# Substitutions in a nanobody directed at a stress-response A/B barrel protein

The starting design is a 126-residue nanobody that sits against a largely helical surface of its target, a stress-response A/B barrel domain-containing protein from Micrococcales. All structures and binding outcomes described here come from computational prediction, not from measurement.

Target sequence: MSLRHIVLWRLDADDADTRALHAEELRTRLEGLQDVIPEIDSIQVGPNVAFPGANWDVALVSEFADAEALERYIVHPAHQEVVEFVRSVTKDRAAIDVPL

Starting design: EVQLVESGGGLVQPGGSLRLSCAASGRTDIVNAMAWYRQAPGKGRELVAGITRDGSTVYADSVKGRFTISRDNAKNTLYLQMNSLRPEDTAVYYCAAALIKPGTDPEKWGWDYHYWGQGTLVTVSS

Folding the sequences together gives this model.
């Protein structure tokens, strides 16, 4: 069953310039995984543009052919390397996997 | 897919001991860390102890010196030896498995765990 993997983060930094830098680096590193992880059918990452303070800060929306493909993505060494960066710049995470 | 089944919970007096077990099955070859979490009534889940594939362990400050996490790789079973139990240890204890090696920040550990058991109740009361 195809699925859409959605992740939301809150950024750890308080300074607006640092928050923008970290959001852009999250986008670049995560979207770049599509070049090395064939299981990713699609991936888009972007910053929140409405209701700052109320909404979460960054979103990932991605699609996979099935749960097994998602598992292979999760354990991929390139993904693990990006997760280390994600942890260093975020303070909260939520995720959901929904059927397509 | 990984399945986790906890056992060993029960009622115990303060100062007593219990040993929890978590049997893992399915794709255990892709698991990089396992942990015990607990959730007291009306509270969030909190990390109790974790162990990585390479044997590194972490413990919550509240359980250090009293609890020991261990793993039997041949049986695919995670254990939690709980000694010197206190009423504040009363909670549902959950086994969890991570596909990625967890980070060092205990507050972020929970969001790296993809598989969870149904939990086993531990009650510490006289």
């Amino acid at each position: 069953m195809s699925l859409r993997h959605i992740v939301l983060w809150r950024l750890d930094a308080d300074d607006a310039d640092t928050r923008a830098l970290h959001a852009e680096e999250l986008r670049t590193r995560l979207e770049g995984l599509q070049d090395v992880i064939p299981e990713i059918d699609s991936i888009q990452v972007g910053p929140n543009v409405a209701f700052p303070g109320a909404n979460w800060d960054v979103a990932l929306v991605s699609e996979f052919a099935d749960a097994e493909a998602l598992e292979r993505y999760i354990v991929h060494p390139a993904h693990q390397e990006v997760v280390e960066f994600v942890r260093s710049v975020t303070k909260d995470r939520a995720a959901i996997d929904v059927p397509l | 897919e990984v399945q986790l089944v906890e056992s060993g919970g029960g009622l115990v007096q303060p100062g007593g001991s219990l040993r929890l077990s978590c049997a893992a099955s399915g794709r255990t070859d892709i698991v990089n860390a396992m942990a015990w979490y607990r959730q007291a009534p009306g509270k969030g889940r909190e990390l109790v102890a974790g162990i990585t594939r390479d044997g590194s362990t972490v413990y919550a400050d509240s359980v250090k010196g009293r609890f020991t996490i261990s793993r039997d790789n041949a049986k695919n079973t995670l254990y939690l030896q709980m000694n010197s139990l206190r009423p504040e240890d009363t909670a549902v204890y959950y086994c969890a498995a991570a596909l990625i090696k967890p980070g060092t920040d205990p507050e972020k550990w929970g969001w790296d765990y993809h598989y969870w058991g149904q939990g086993t109740l531990v009650t510490v009361s006289s």

Residues are numbered sequentially along each chain, not by an antibody scheme. The binder's third variable loop, CDR3, supplies most of the interface. Its L99, I100 and H114 gather around target I74, with I100 also reaching target V83. Target R87 is a second focus: it forms a salt bridge with binder D112, hydrogen-bonds to the backbone of binder K101 and, with target R93, lies against binder W111. Binder K108 hydrogen-bonds to the target backbone at R87 and T90, while binder Y115 and the backbone of framework residue E1 hydrogen-bond to target E71.

Each trial alters the best binder so far, the incumbent, and is judged against it.

## Trial 1: I to Q at position 100, P to Q at 102, G to W at 103

This CDR3 variant underperforms in silico and is dropped. Q100 still meets target I74 and V83, and W103 adds packing against target V83, E84 and R87, but binder K101 loses its hydrogen bond to R87. Placing a polar amide against hydrophobic residues may be costly, though no single substitution can be blamed.

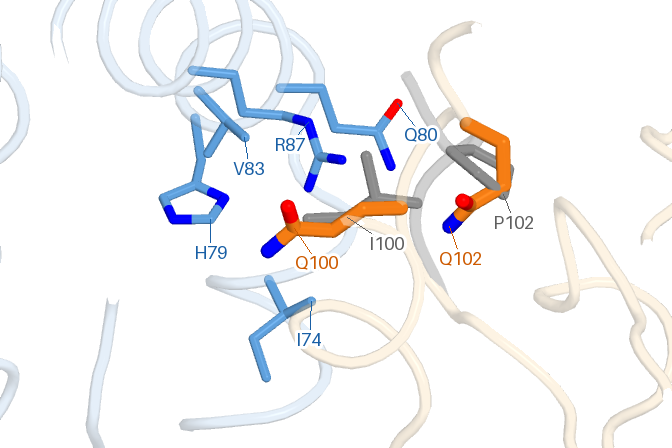
I to Q at 100 and P to Q at 102 near target I74, V83 and R87, with old side chains gray, new ones orange and target residues blue. These views use one predicted model apiece and draw its polar contacts as dashes; the text follows the consensus of the predictions, so the two can differ.

## Trial 2: L to F at position 99

The variant is a far poorer predicted binder, so L99 stays. The leucine rests against target I74, whereas with phenylalanine the binder cannot be placed reliably. A rigid ring may not fit this space.

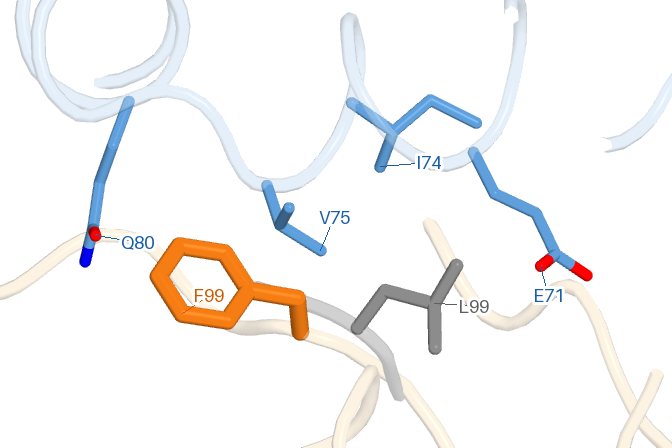
L to F at 99, overlaid on the earlier pose, near target E71, I74 and V75.

## Trial 3: I to T at position 100

The substitution is predicted to be tolerated, with no clear gain, and the incumbent stands. T100 keeps the contact with target I74 and exchanges V83 for Q80. Threonine shares isoleucine's compact, beta-branched shape, which may explain the similar result.

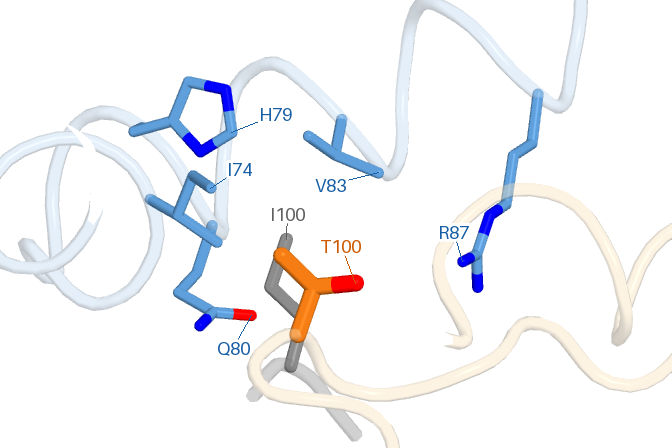
I to T at 100, near target I74, Q80 and V83.

## Trial 4: Y to K at position 115

This substitution is expected to hurt greatly and is discarded. Y115 hydrogen-bonds to target E71, and although lysine could in principle pair with that acid, no dependable complex emerges. The ring may be needed to position the donor or support CDR3.

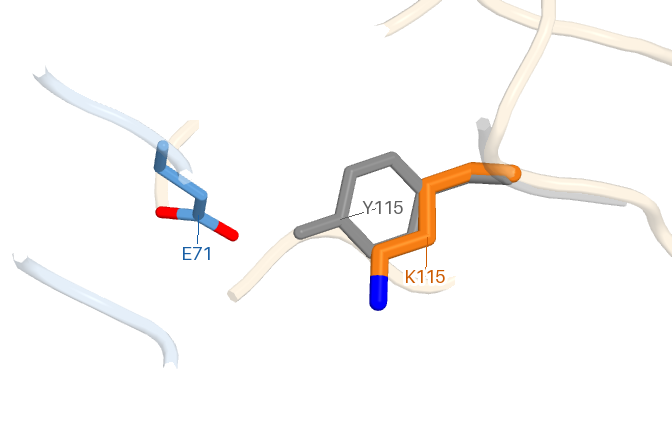
Y to K at 115, overlaid on the earlier pose, near target E71.

## Trial 5: L to H at position 99

By the model, the variant is much less likely to bind, and L99 is retained. Leucine's contact with target I74 again gives way to an uncertain binding arrangement. With both rings faring badly, the site appears to prefer an aliphatic side chain.

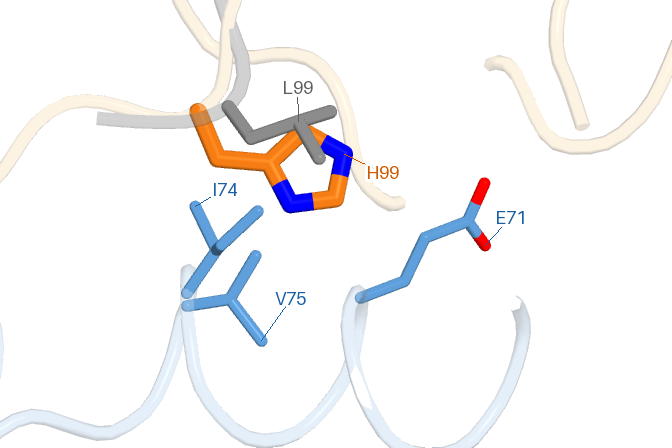
L to H at 99, overlaid on the earlier pose, near target E71, I74 and V75.

## Trial 6: P to Q at position 102

The variant outperforms the starting design in silico and becomes the incumbent. Both residues only graze target R87, but contacts shift elsewhere. Binder L99 gains a backbone hydrogen bond to target Q80, and binder D112 and Y113 settle against target R93 and I74 respectively, while K101 and K108 lose their hydrogen bonds. Removing proline's constraint may let CDR3 reseat itself. This also points to the other substitutions as the source of the loss in trial 1.

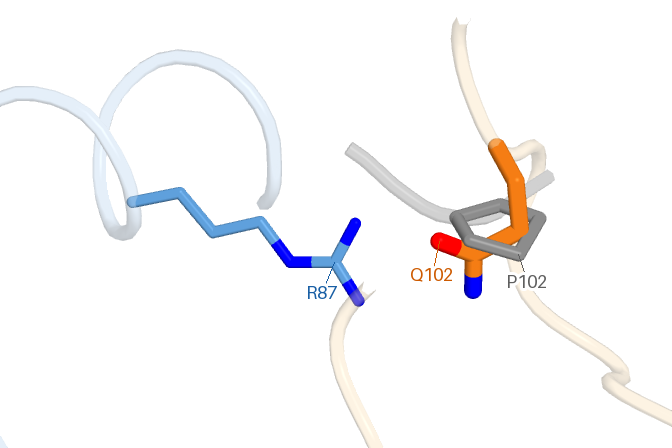
P to Q at 102, near target R87.

## Trial 7: I to F at position 30, D to E at 112, Y to M at 113

Together these give a better predicted binder, and all are carried forward. In CDR1, F30 extends isoleucine's contact with target E71 to V75. E112 forms salt bridges with both target R87 and R93, where the shorter aspartate bridges only R87. M113 gives up tyrosine's contacts with target I74, H79 and R93. The gains plausibly outweigh that loss, but the individual contributions are unresolved.

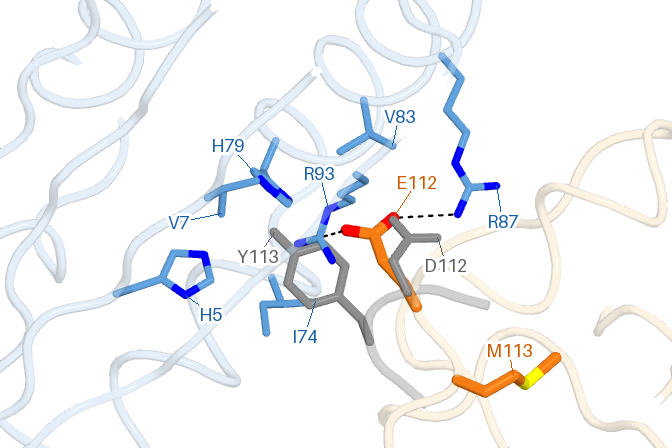
D to E at 112 and Y to M at 113, near target I74, H79, R87 and R93.

## Trial 8: E to D at position 107

Shortening this CDR3 acid is predicted to be damaging, so E107 remains. Neither residue touches the target consistently. Binder E1 loses its backbone hydrogen bond to target E71, but the local contacts offer no explanation.

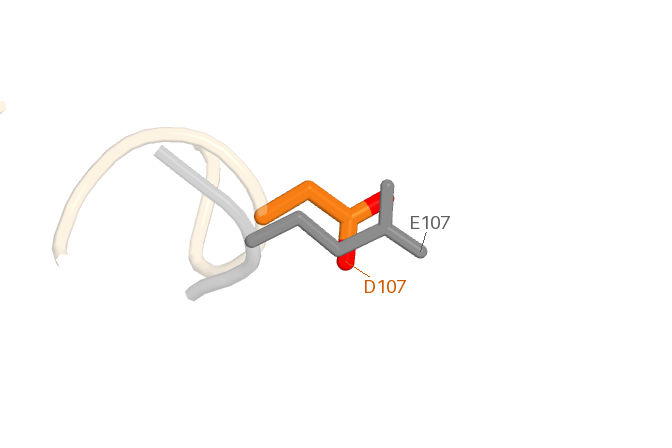
E to D at 107, with no target residue close enough to draw.

## Trial 9: Q to W at position 102, W to T at 111, H to Y at 114

The combination underperforms badly in silico and is rejected. In the incumbent, Q102 now hydrogen-bonds to target R87, H114 meets target I74, and W111 spreads across target R87 and T90 through R93. The variant has no trustworthy placement. Losing tryptophan's broad surface is a plausible cause, though it is not tested alone.

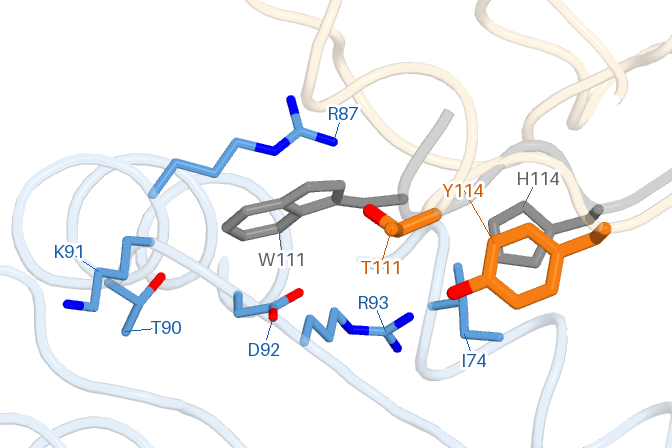
W to T at 111 and H to Y at 114, near target I74, R87 and T90 through R93.

## Trial 10: R to Y at position 27

The result is a much poorer predicted binder, and R27 is kept. The arginine brushes target E68, whereas tyrosine brushes E71, and binder F30 and L99 both lose their packing against E71. A positive charge probably suits this acidic part of the helix better.

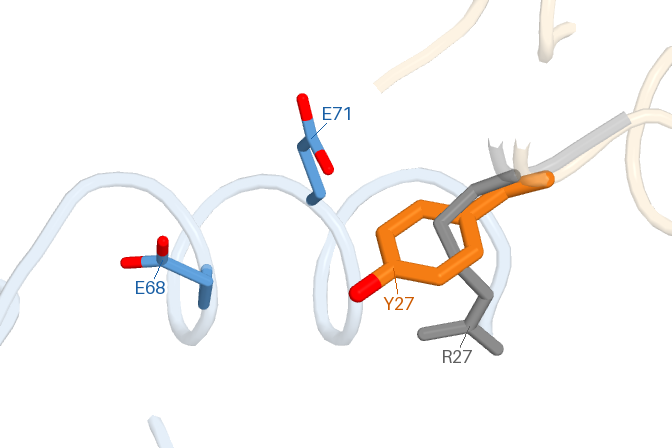
R to Y at 27, near target E68 and E71.

## Trial 11: A to S at position 98

This substitution is expected to help and enters the incumbent. Neither residue makes a lasting target contact, so the interface does not explain the gain. The hydroxyl might steady the base of CDR3.

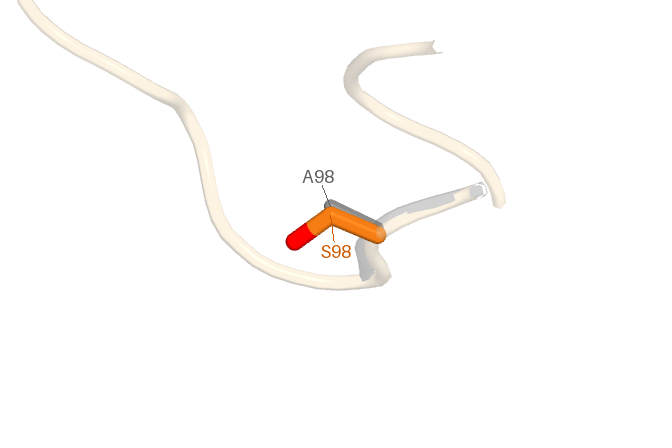
A to S at 98, with no target residue close enough to draw.

## Trial 12: G to N at position 110

The variant is more likely to bind, by the model, and becomes the incumbent. Again, neither residue engages the target steadily. Replacing a flexible glycine might restrain the loop beside binder W111, but the contacts cannot confirm this.

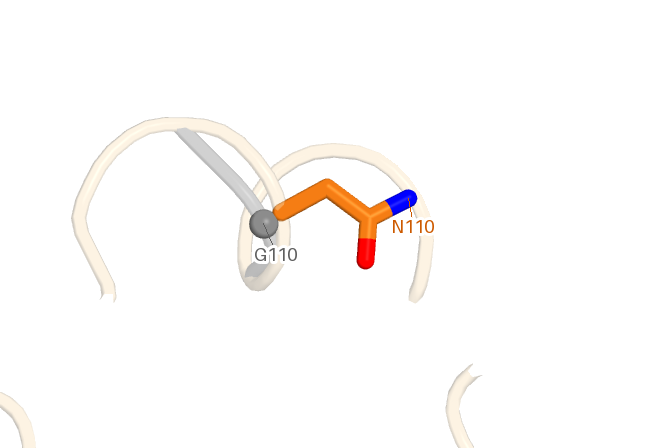
G to N at 110, with no target residue close enough to draw.

## Trial 13: I to E at position 100

Glutamate is predicted to be severely damaging and is not adopted. Like isoleucine, it lies against target I74 and V83, and the binder even gains contacts elsewhere. The likely penalty is the burial of a charge against hydrophobic side chains.

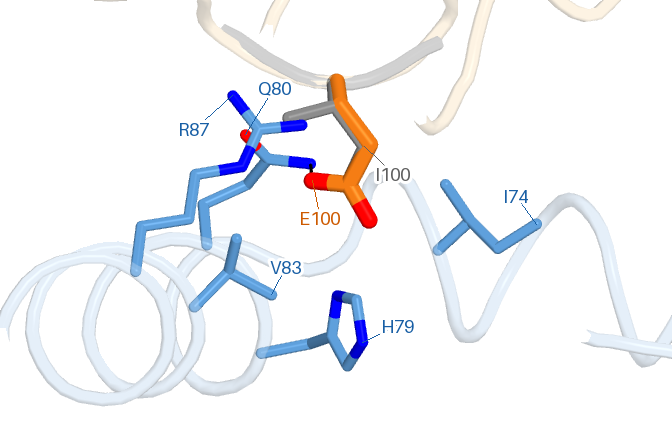
I to E at 100, near target I74 and V83.

## Trial 14: I to F at position 100

This variant underperforms in silico by a wide margin, leaving I100 in place. F100 keeps target I74 but leaves V83 for H79 and R93. Binder Q102 loses its hydrogen bond to target R87, and W111 loses target R87 and T90. Hydrophobicity alone seems insufficient, as the bulkier ring appears to disturb the loop.

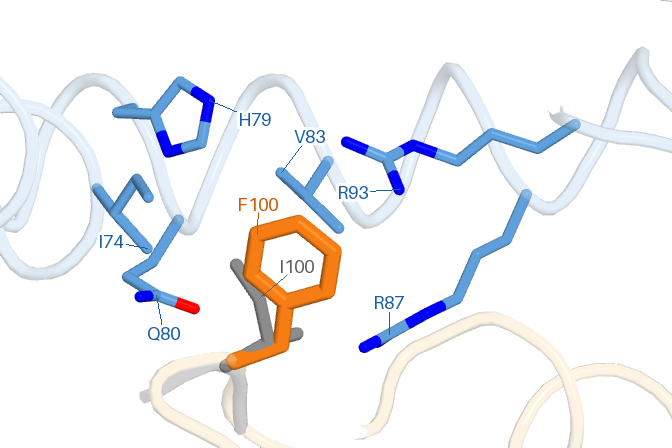
I to F at 100, near target I74, H79, V83 and R93.

## Trial 15: H to A at position 114

The substitution is expected to hurt, and H114 stays. Histidine rests on target I74, while alanine makes no steady contact, presumably being too short to help cover that residue.

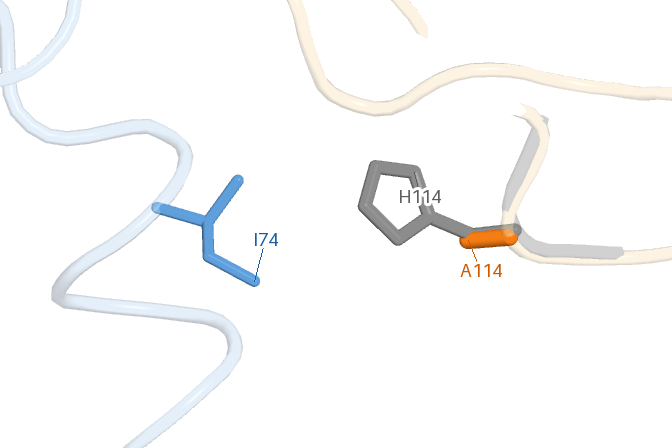
H to A at 114, near target I74.

## Trial 16: Q to G at position 102

By the model, this variant is far less likely to bind, and it is set aside. Glycine forfeits glutamine's hydrogen bond to target R87. Binder W111 also parts from R87, and E112 loses its salt bridge and packing with target R93. Both the missing amide and the added flexibility may contribute.

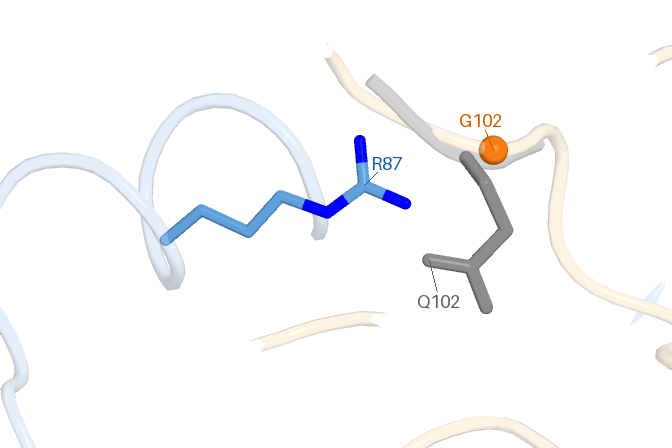
Q to G at 102, near target R87.

## Trial 17: F to I at position 30, I to E at 100, K to H at 108

These yield a far poorer predicted binder, and none is kept. I30 retains target E71 but loses R72 and V75, E100 retains target I74 but loses V83, and H108 lies against target R87 as lysine does. Given trial 13, E100 could account for the decline by itself, although the others may add to it.

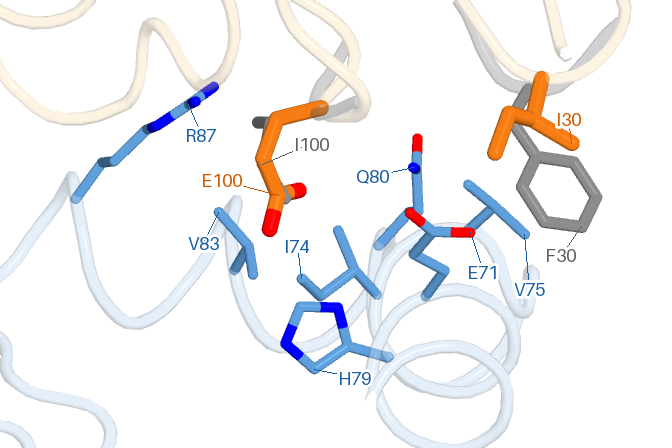
I to E at 100 and F to I at 30, near target E71, I74, V75 and V83.

## Trial 18: R to P at position 27, F to Y at 30, E to D at 112

The variant underperforms in silico, and the incumbent holds. Proline removes the salt bridge that R27 now makes with target E68. Y30 keeps target V75 but not E71 or R72. D112 preserves the salt bridges to target R87 and R93 but loses packing against R93, so glutamate's length is not essential for reaching both. The cost cannot be apportioned among these changes.

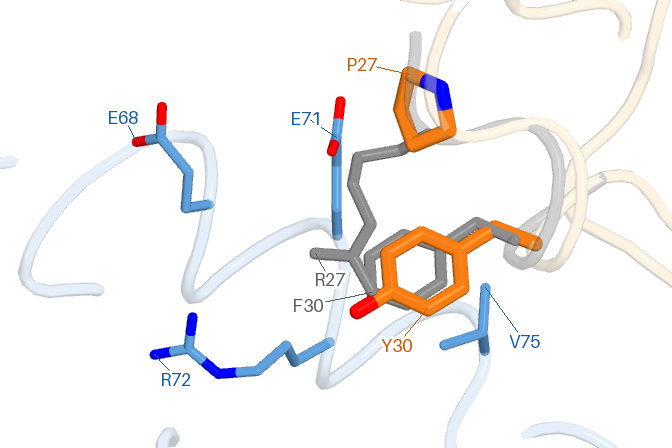
F to Y at 30 and R to P at 27, near target E68, E71, R72 and V75.

## Trial 19: R to D at position 27, I to Y at 100, H to L at 114

This set is predicted to be highly damaging and is discarded. D27 loses the salt bridge to target E68, and L114 keeps only a glancing contact with target I74. Y100 adds target H79 and a hydrogen bond to R93, yet binder F30, W111 and E112 each lose packing. The ring may disturb the loop as in trial 14, but its effect is not isolated.

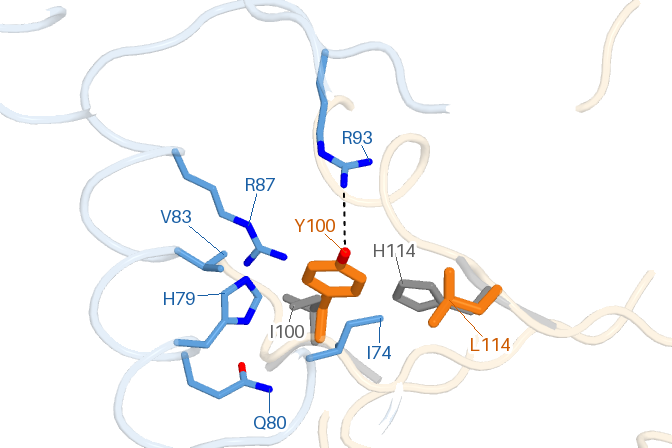
I to Y at 100 and H to L at 114, near target I74, H79, V83 and R93.

## The final design and what the target favors

The best design overall is the incumbent from trial 12, a far better predicted binder than the start, with a confidently modelled interface. It carries I to F at position 30, A to S at 98, P to Q at 102, G to N at 110, D to E at 112 and Y to M at 113.

Final design: EVQLVESGGGLVQPGGSLRLSCAASGRTDFVNAMAWYRQAPGKGRELVAGITRDGSTVYADSVKGRFTISRDNAKNTLYLQMNSLRPEDTAVYYCAASLIKQGTDPEKWNWEMHYWGQGTLVTVSS

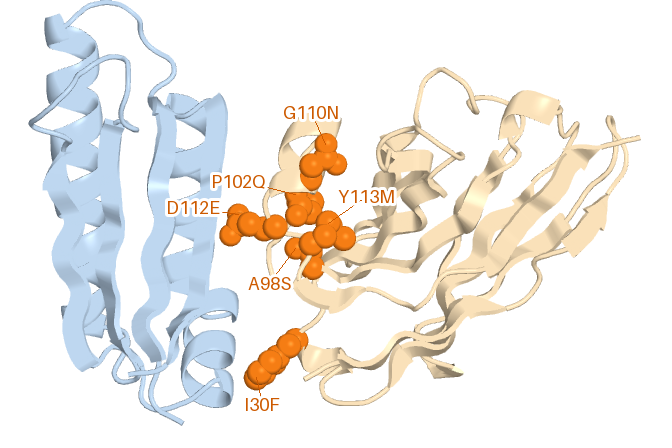
The final complex, with the target pale blue, the binder pale orange and side chains that differ from the start as orange spheres.

The predictions favor close hydrophobic packing around target I74 and V83. In the binder, this means leucine at 99, a compact, uncharged, beta-branched residue at 100 (isoleucine, with threonine tolerated) and histidine at 114.

On either side, they favor complementary chemistry. Target R87 and R93 are met by an acid at binder position 112, glutamine at 102 and a broad tryptophan at 111. The helix bearing target E68, E71 and V75 is met by arginine at 27, tyrosine at 115 and phenylalanine at 30. The evidence for 30, 111 and 112 comes only from combined substitutions. Serine at 98 and asparagine at 110 are expected to help without steady target contact.

The predictions disfavor rings at 99, a negative charge or bulky ring at 100, glycine at 102, aspartate at 107, alanine at 114, lysine at 115 and the loss of arginine at 27. Added contacts are no guarantee of better predicted binding, particularly when they come with a charge on the hydrophobic patch or with lost packing at binder W111.